# Nanobody substitutions against a leucine-rich repeat protein

The target is a leucine-rich repeat domain-containing protein from Flavobacteriaceae.

Target sequence: MKYIYIIINPRFRKYSLINSTNKSLEKITSELNEKYANPEIANDFYKIVYSKEINGDISDTLKRLKEYKLPGSEFYNIKGNLAIEILENELSKNVIAEGELFDWWNCLNVSWKYTFEKKIYTQTRQGEEGPNFDKITIKDLRELLLIENLTVWRKGIKSLEPLKLFKKLKKLNCGDTDSFSDLEPISELYKLEELNIVNTKIKSLKPLSKLLNLRRLYCFKTRVNSISAILHLTNLEILKTNYDIPSNELSVLRKNNPNCKIN

Starting nanobody, numbered sequentially along the chain: DVQLVESGGGLVQAGGSLRLSCAASGFTFGFPEMYWGRQAPGKGREWVSGIDDDGSPIYYADSVKGRFTISRDNAKNTLYLQMNNLKPEDTALYYCARLDVRPYLRLYWGQGTQVTVSS

A model of the two together, with the target as the first chain:
């Protein structure tokens, strides 16, 4: 199993470690931190912010990054979010086959079909009558996957799994729902800038750790009791969270993001 | 290996000015990012300012914005910190630091120069 990956150190935001490996990513990160982290600087550590399973040789994929490579270094002079954007563009050139996309659609429960069809009709078919599952075309589905904004807070949304395909998504509102508790399905939506999970059963922010473009996070009235997974998100401008977050974690976030409004 | 030697510290009255210098030698390729940090008595180290290899400032601590100016002269391999309107809370041991990127990211620190601001 071979992965292409990006590691950053939040203290040195200009640089990214970009490589491939057939080794455990956890072991690679542990070794870097053990050998190269500065113990005099709180939270100065290496963290994986992107990984993708790959087949075969990645030299063509890395070609777009060649100009950023630092001589004699394992690092590239490129910020993590730009590096992710470049890799995702190169690796996502494969178009989802028509049959596969219809299979995805046909497996959606009624609440998701209603949600997506409503979005299609309001954005692509302007002024059409309400949902009509029988008339959804491949063009509708391909355009749906390009949306940048989505609001989901209806009954019957039991999982965010259908959102895995929405690679262009910048803003997601799934607040005021109590039907799901897992953010893993959105963990690779790298363009996400705003997330609202207010008044949900979410317990863990760990799935957000790779979302380097995140600017606004609303997660109060949740089961979240730690923000350790997001302390390195340097673009964060607004955090509205529960009042019982450990004060030491809030202090680290303030140091990393001095302009971030917290509560 | 990299050597960083700070100078220009001393005793100054509140409202005064000092200019710190950091002479860098023994380094490898290019002119990496450089930083000023400080450590006040009984406190941990904090970042003061940072500068990119082309001389563009990349960071100032909120407590020094508008009063301190970082600069560098790459021909002389020297980093500067102009400190104006000094306050007693600026009293600290000031360190120059260099980011080494080979093979991985690592900071090197100088020995420091003492700045003492009397009220």
């Amino acid at each position: 199993m071979k992965y292409i990956y990006i590691i950053i150190n939040p203290r040195f935001r200009k640089y990214s470690l970009i490589n491939s490996t057939n080794k455990s990513l956890e072991k690679i990160t542990s070794e870097l931190n053990e050998k190269y982290a500065n113990p005099e600087i709180a939270n100065d550590f290496y963290k994986i912010v992107y990984s993708k399973e790959i087949n075969g040789d990645i030299s063509d994929t890395l070609k777009r990054l060649k100009e950023y490579k630092l001589p004699g270094s394992e690092f590239y002079n490129i910020k993590g979010n730009l590096a992710i954007e470049i890799l995702e563009n190169e690796l996502s050139k494969n178009v989802i086959a028509e049959g596969e996309l219809f299979d995805w659609w046909n497996c959606l429960n009624v609440s998701w079909k209603y949600t997506f069809e409503k979005k299609i009709y309001t954005q692509t078919r302007q002024g059409e009558e309400g949902p009509n599952f029988d008339k959804i075309t491949i063009k509708d589905l391909r355009e749906l996957l390009l949306i940048e904004n989505l609001t989901v807070w209806r009954k019957g949304i039991k999982s965010l799994e259908p959102l895995k395909l929405f690679k262009k998504l910048k803003k997601l509102n799934c607040g005021d729902t109590d039907s799901f508790s897992d953010l893993e399905p959105i963990s690779e939506l790298y363009k996400l800038e705003e997330l609202n999970i207010v008044n949900t059963k979410i317990k863990s922010l760990k799935p957000l750790s790779k979302l380097l473009n995140l600017r606004r996070l609303y997660c109060f009235k949740t089961r979240v009791n730690s923000i350790s997974a997001i302390l390195h998100l340097t673009n964060l401008e607004i955090l509205k969270t529960n009042y019982d977050i450990p004060s030491n974690e809030l202090s680290v976030l303030r140091k990393n993001n001095p302009n971030c409004k917290i509560n | 290996d990299v050597q960083l030697v700070e100078s220009g510290g001393g005793l100054v009255q509140a409202g005064g000015s000092l200019r710190l210098s950091c002479a860098a030698s023994g380094f490898t390729f290019g002119f990496p990012e450089m930083y000023w940090g400080r450590q006040a008595p009984g406190k941990g180290r904090e970042w003061v300012s940072g500068i990119d290899d082309d001389g563009s400032p990349i960071y100032y601590a909120d407590s020094v914005k508008g009063r301190f100016t970082i600069s560098r002269d790459n021909a002389k391999n020297t980093l500067y910190l102009q400190m104006n309107n000094l306050k007693p809370e600026d009293t600290a041991l000031y360190y120059c630091a260099r980011l080494d990127v080979r093979p991985y990211l690592r900071l090197y620190w100088g020995q420091g120069t003492q700045v003492t601001v009397s009220s």

All structures and binding outcomes here are predictions from a modeled interface, not measurements.

## 1. E33D, D52E, P57Y and Y59F

The binder receives E33D in CDR1 and D52E, P57Y and Y59F in CDR2. The starting design has no reliable placement, so the old contacts are unknown. Per the model, these substitutions probably enhance recognition of the target greatly, and the variant becomes the incumbent, the design on which further substitutions are made.

Binder D33 forms a salt bridge with target K14 and a hydrogen bond to target Y15. Binder E52 packs against target K14, Y57 lies against target R13, and F59 grazes target R11. Acidic and aromatic side chains plausibly suit this basic stretch, although no single substitution can be credited.

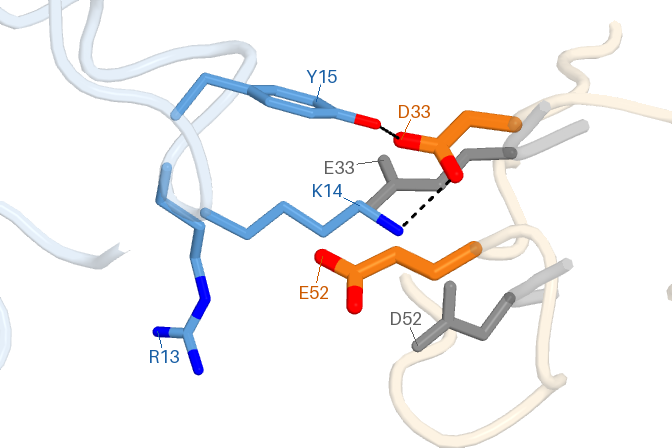
Binder E33D and D52E, with old side chains in gray, new ones in orange, and target R13, K14 and Y15 in blue. The close-ups each come from a single predicted structure, whose polar contacts are dashed; the text goes by what most predictions agree on, which may be fewer bonds.

## 2. D53E, Y57W, Y104V and L105I

In CDR2, D53E lengthens an acid paired with target K14, and Y57W enlarges the ring against target R13. In CDR3, Y104V removes a ring touching target L32, Y36, E74 and F75, while L105I reshapes a leucine against target F12, Y15 and F75. Predicted affinity decreases sharply relative to the incumbent. No dependable complex emerges. Lost aromatic packing may contribute, but the effects cannot be separated.

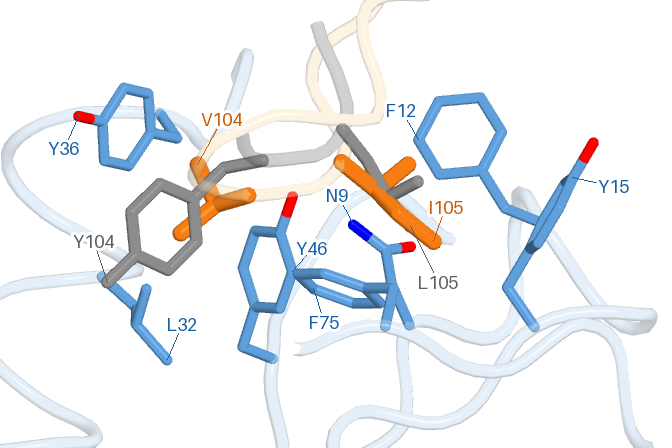
Binder L105I and Y104V with target F12, Y15, L32, Y36 and F75.

## 3. L107H

L107H puts a polar ring in place of a CDR3 leucine resting on target F12. The variant is expected to lose affinity for the target. Histidine still touches target F12, but the binder shifts: its D33 loses the hydrogen bond to target Y15, its R102 leaves target G72 and S73, and its R45 meets target E40 and I41. Leucine probably suits the nonpolar phenyl ring better.

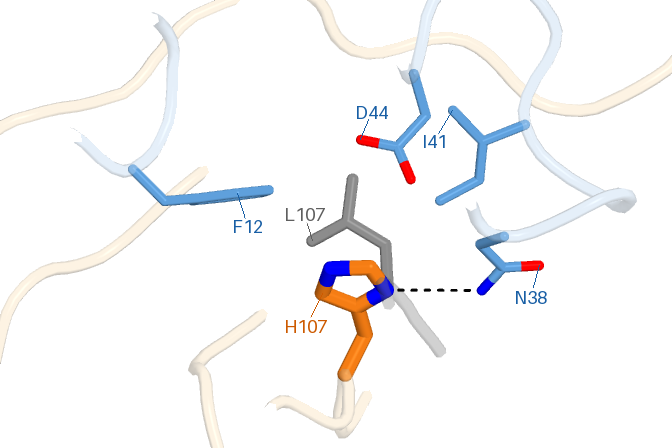
Binder L107H beside target F12, N38, I41 and D44.

## 4. P103Y

P103Y replaces a CDR3 proline whose backbone hydrogen-bonds to target S73 and E74. Per the model, it probably impairs recognition severely. The binder no longer has a well-defined position. Because the old bonds involve its main chain, proline may serve to shape the loop that presents them.

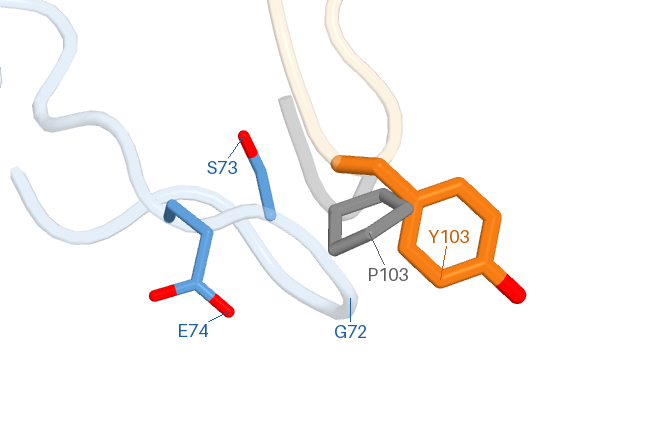
Binder P103Y near target G72, S73 and E74.

## 5. D33Y, L99I, V101F and R106M

D33Y removes the acid bonded to target K14 and Y15. In CDR3, L99I alters packing against target F12 and Y15, V101F enlarges a residue touching target Y15 and L70, and R106M replaces one brushing target K35 and Y36. Computed affinity falls far below the incumbent's. New contacts cannot be assigned, though lost charge pairing and crowding are both possible causes.

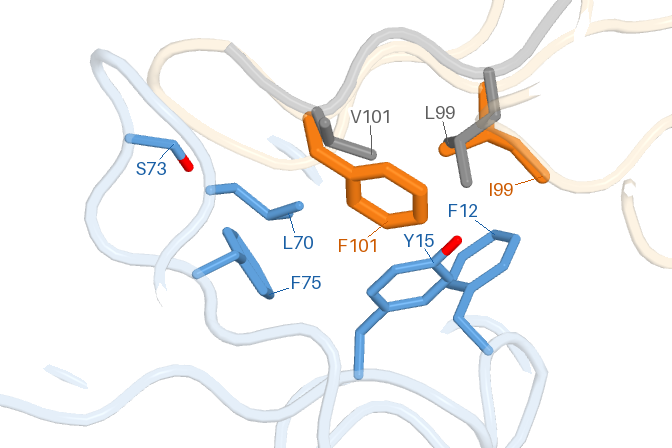
Binder V101F and L99I with target F12, Y15, L70 and S73.

## 6. L99V

L99V shortens the binder leucine lying against target F12 and Y15. The variant is predicted to lose much of its affinity. The model finds no convincing arrangement, perhaps because the shorter, β-branched valine cannot reach these rings as leucine does.

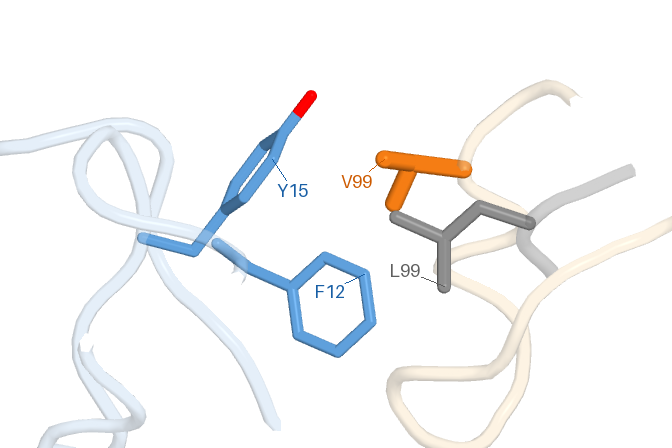
Binder L99V beside target F12 and Y15.

## 7. L105M

L105M changes the leucine that contacts target F12, Y15 and F75 and hydrogen-bonds through its backbone to target Y46. Per the model, it probably impairs recognition. Methionine retains all these contacts, so they do not explain the decline. Its greater flexibility may carry a cost.

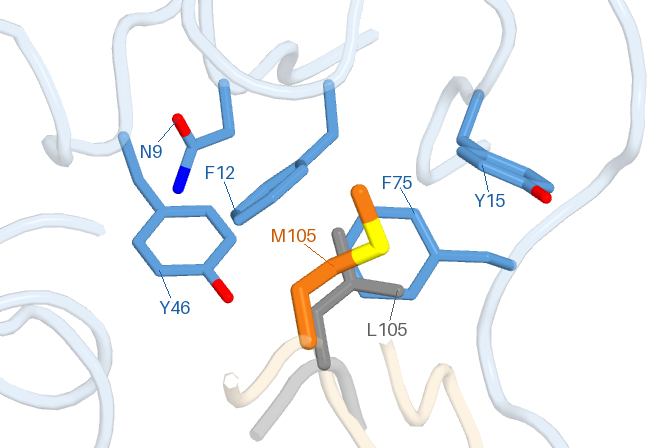
Binder L105M among target F12, Y15, Y46 and F75.

## 8. P103A

P103A places a small residue where the binder backbone bonds to target S73 and E74. Modeled affinity decreases steeply relative to the incumbent, and the binder's placement becomes uncertain. Since alanine fares as poorly as tyrosine, loss of proline's backbone constraint is a likelier explanation than bulk.

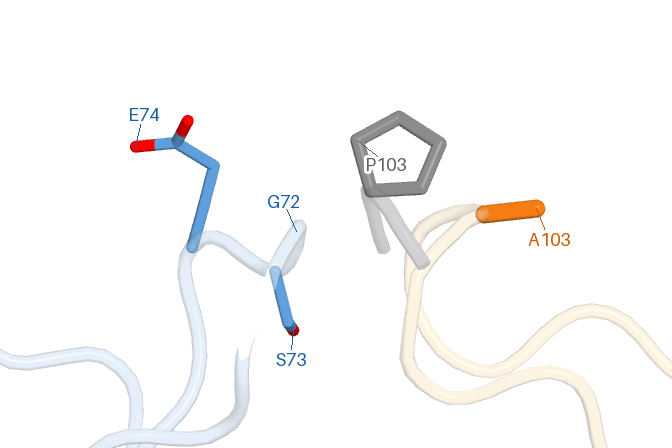
Binder P103A, overlaid on the incumbent's pose, with target G72, S73 and E74.

## 9. D33K, Y104N, L105F and L107P

D33K reverses a charge facing target K14, and Y104N removes a ring whose neighbors include target Y36 and F75. L105F and L107P replace two leucines touching target F12. The variant is expected to lose affinity heavily. No trustworthy complex results; repulsion between the lysines and disturbed CDR3 packing could each contribute.

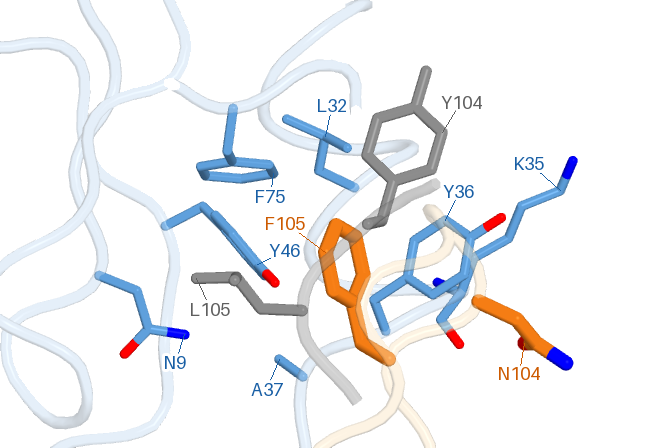
Binder L105F and Y104N, overlaid on the incumbent's pose, with target L32, Y36, Y46 and F75.

## 10. D33R, Y35H, F59R and L105I

D33R replaces an acid paired with target K14, and F59R a ring grazing target R11. Y35H and L105I both alter contacts with target F12. Per the model, the set probably weakens recognition drastically. The binding geometry is unresolved, but added arginines are plausibly a poor match for this basic segment.

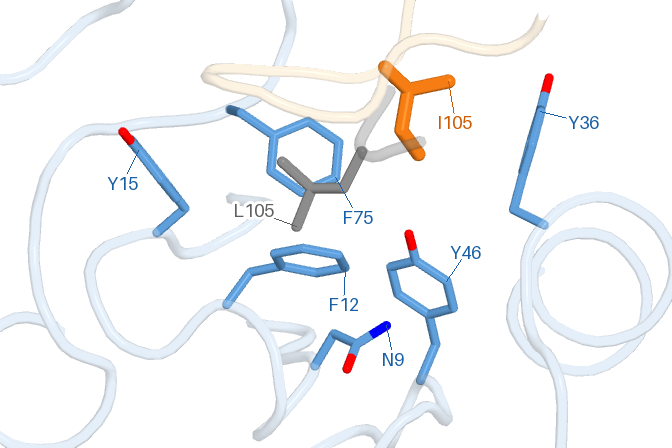
Binder L105I with target F12, Y15, Y36, Y46 and F75.

## 11. F29Q, L99I, P103G and L107M

F29Q changes a CDR1 residue in marginal contact with target P71. L99I and L107M replace leucines against target F12, and P103G loosens the backbone bonded to target S73 and E74. Predicted affinity drops far below the incumbent's, with no settled binding mode. This agrees with the single substitutions at binder positions 99, 103 and 107, without showing which change dominates.

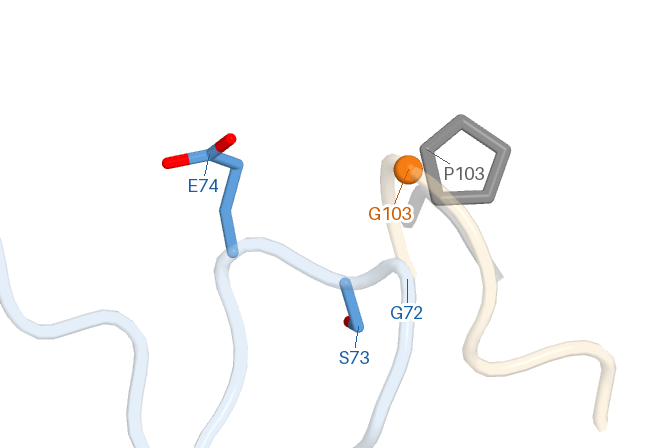
Binder P103G near target G72, S73 and E74.

## 12. F29M, L99Y, V101G and P103D

F29M alters the light contact with target P71, and L99Y the packing against target F12 and Y15. V101G removes a side chain touching target Y15 and L70, while P103D replaces the proline bonded to target S73 and E74. The variant is predicted to lose affinity.

The complex persists in a shifted arrangement. Binder Y99 touches target F12 and G101 skims target Y15, while binder M29 and D103 have no consistent partners. Framework R45 gains a backbone hydrogen bond with target E40, and framework W47 meets target F12. These gains may explain why the loss is milder than in other variants lacking binder P103.

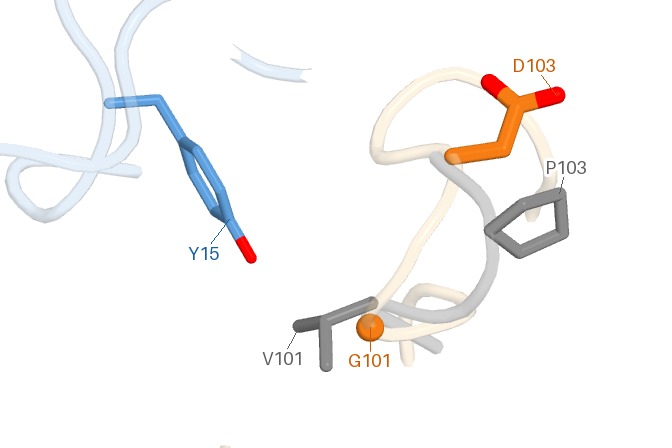
Binder V101G and P103D near target Y15, with the old binder overlaid on the new pose.

## 13. D33E, E52D, D53S and Y57P

D33E, E52D and Y57P restore starting residues at positions contacting target R13, K14 and Y15, and D53S removes an acid paired with target K14. Per the model, they probably impair recognition greatly. Like the starting design, the variant cannot be placed reliably. It retains two of the three acids, suggesting that negative charge here is insufficient on its own.

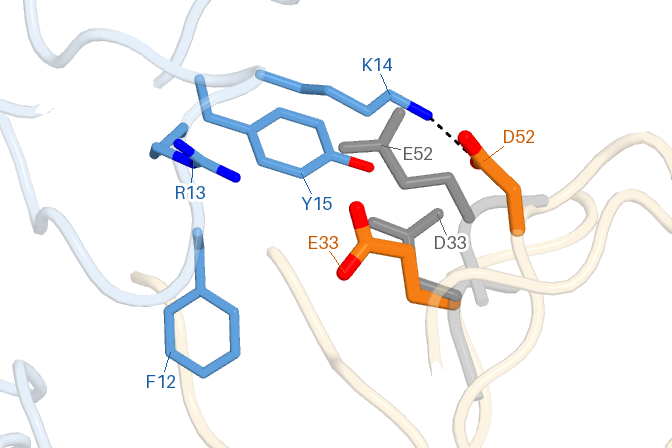
Binder D33E and E52D with target F12, R13, K14 and Y15.

## 14. D33A, D53R, L99K and L107V

D33A and D53R replace both acids that form salt bridges with target K14. L99K and L107V change leucines resting on target F12. Computed affinity decreases sharply relative to the incumbent. No clear interface remains, possibly because the variant both loses charge pairing and brings a charge into nonpolar packing.

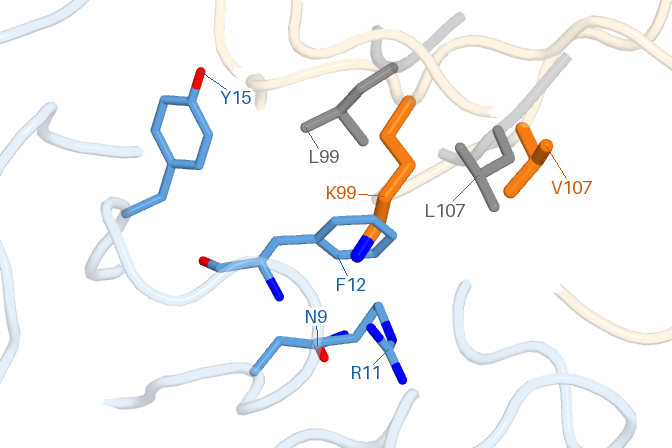
Binder L99K and L107V, overlaid on the incumbent's pose, with target N9, R11, F12 and Y15.

## 15. D53N, L105Y, R106Q and L107K

D53N neutralizes a partner of target K14, and L105Y enlarges the residue against target F12, Y15 and F75. R106Q alters faint contacts with target K35 and Y36, and L107K adds charge beside target F12. The variant is expected to lose a great deal of affinity. Its orientation is undetermined; a missing salt bridge and bulkier or more polar groups at the aromatic surface are plausible causes.

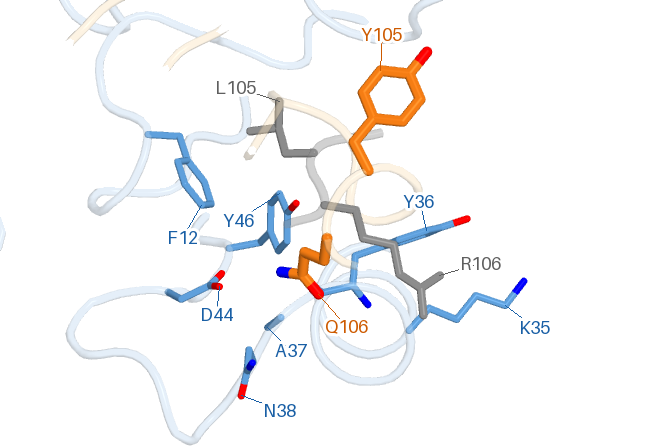
Binder L105Y and R106Q, overlaid on the incumbent's pose, with target F12, K35, Y36 and Y46.

## 16. D33I, Y35L, E52Q and V101S

D33I and E52Q remove two acids contacting target K14. Y35L replaces a ring against target F12, and V101S adds polarity beside target Y15 and L70. Per the model, the combination probably impairs recognition severely. No credible complex is found, which may reflect weaker charge complementarity, poorer packing or both.

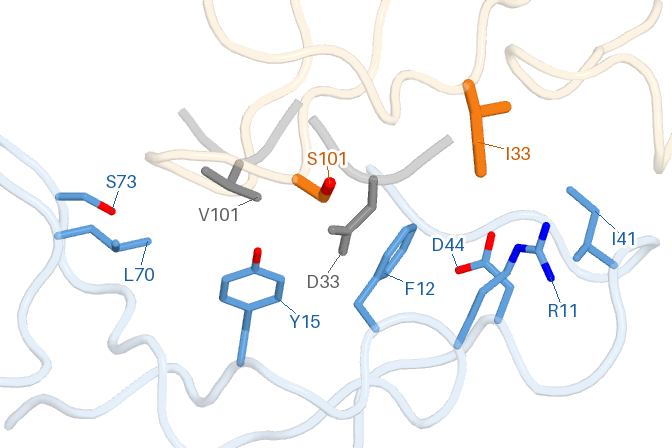
Binder V101S and D33I with target R11, F12, Y15, L70 and S73.

## 17. L105P

L105P replaces the leucine that lies against target F12, Y15 and F75 and bonds through its backbone to target Y46. Predicted affinity increases greatly relative to the incumbent, and the substitution is carried forward.

Proline keeps the contacts with those three rings but loses the bond to target Y46, and the binder shifts. Binder Y35 gains a hydrogen bond to the backbone of target R11, while binder R45 forms a salt bridge with target E40 and packs against target I41. Hydrogen bonds from binder D33, V101 and R102 to target Y15, S73 and P71, respectively, disappear. Proline may stiffen CDR3 in a favorable shape, consistent with the poorer result for flexible methionine.

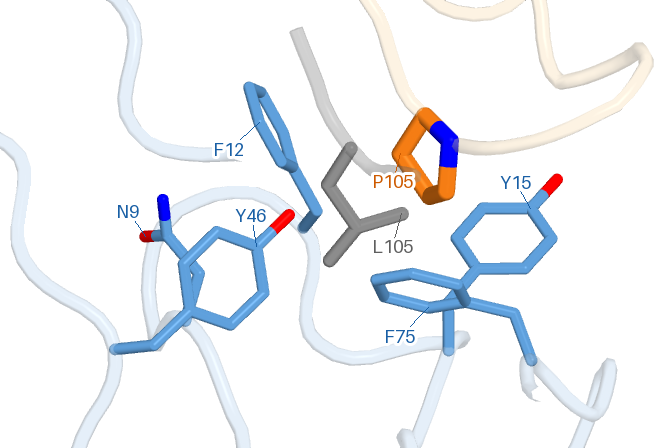
Binder L105P among target F12, Y15, Y46 and F75.

## Final design and target preferences

Variant 17 is the best design overall. It carries E33D, D52E, P57Y, Y59F and L105P, has a confidently modeled interface, and is predicted to bind far better than the starting nanobody.

Final sequence: DVQLVESGGGLVQAGGSLRLSCAASGFTFGFPDMYWGRQAPGKGREWVSGIEDDGSYIFYADSVKGRFTISRDNAKNTLYLQMNNLKPEDTALYYCARLDVRPYPRLYWGQGTQVTVSS

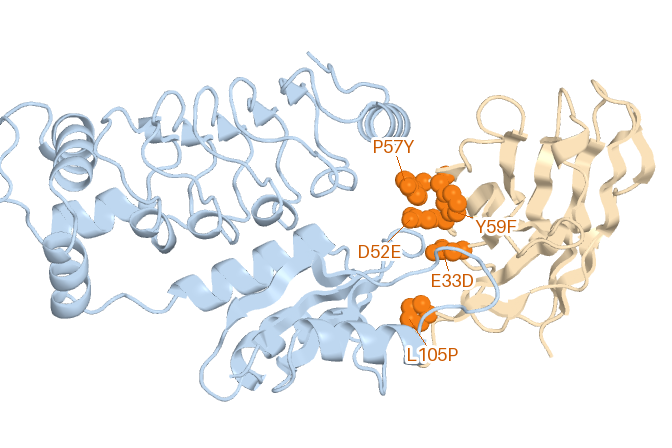
The final complex, with the target in pale blue, the binder in pale orange, and side chains differing from the start as orange spheres.

The predictions favor acids facing the target's basic segment: binder D33 and D53 pair with target K14, and binder E52 with target R13. Aromatic binder residues Y57 and F59 lie against target R13 and R11. These positions change only in groups, so their individual importance is uncertain.

Against target F12, Y15, Y36 and F75, the predictions favor a largely nonpolar, constrained CDR3. Single substitutions support leucine at binder positions 99 and 107 and proline at 103 and 105. Binder Y35, V101 and Y104 also pack here, though no variant isolates them. Framework R45, W47 and W109, never substituted, extend the interface around target E40 and I41.

The predictions argue against removing acids or adding positive charge opposite target R11 to K14. In CDR3, they disfavor valine at 99, methionine at 105, histidine at 107 and replacement of P103. Keeping every hydrogen bond appears less important than preserving charge pairing and a close fit to the target's aromatic rings.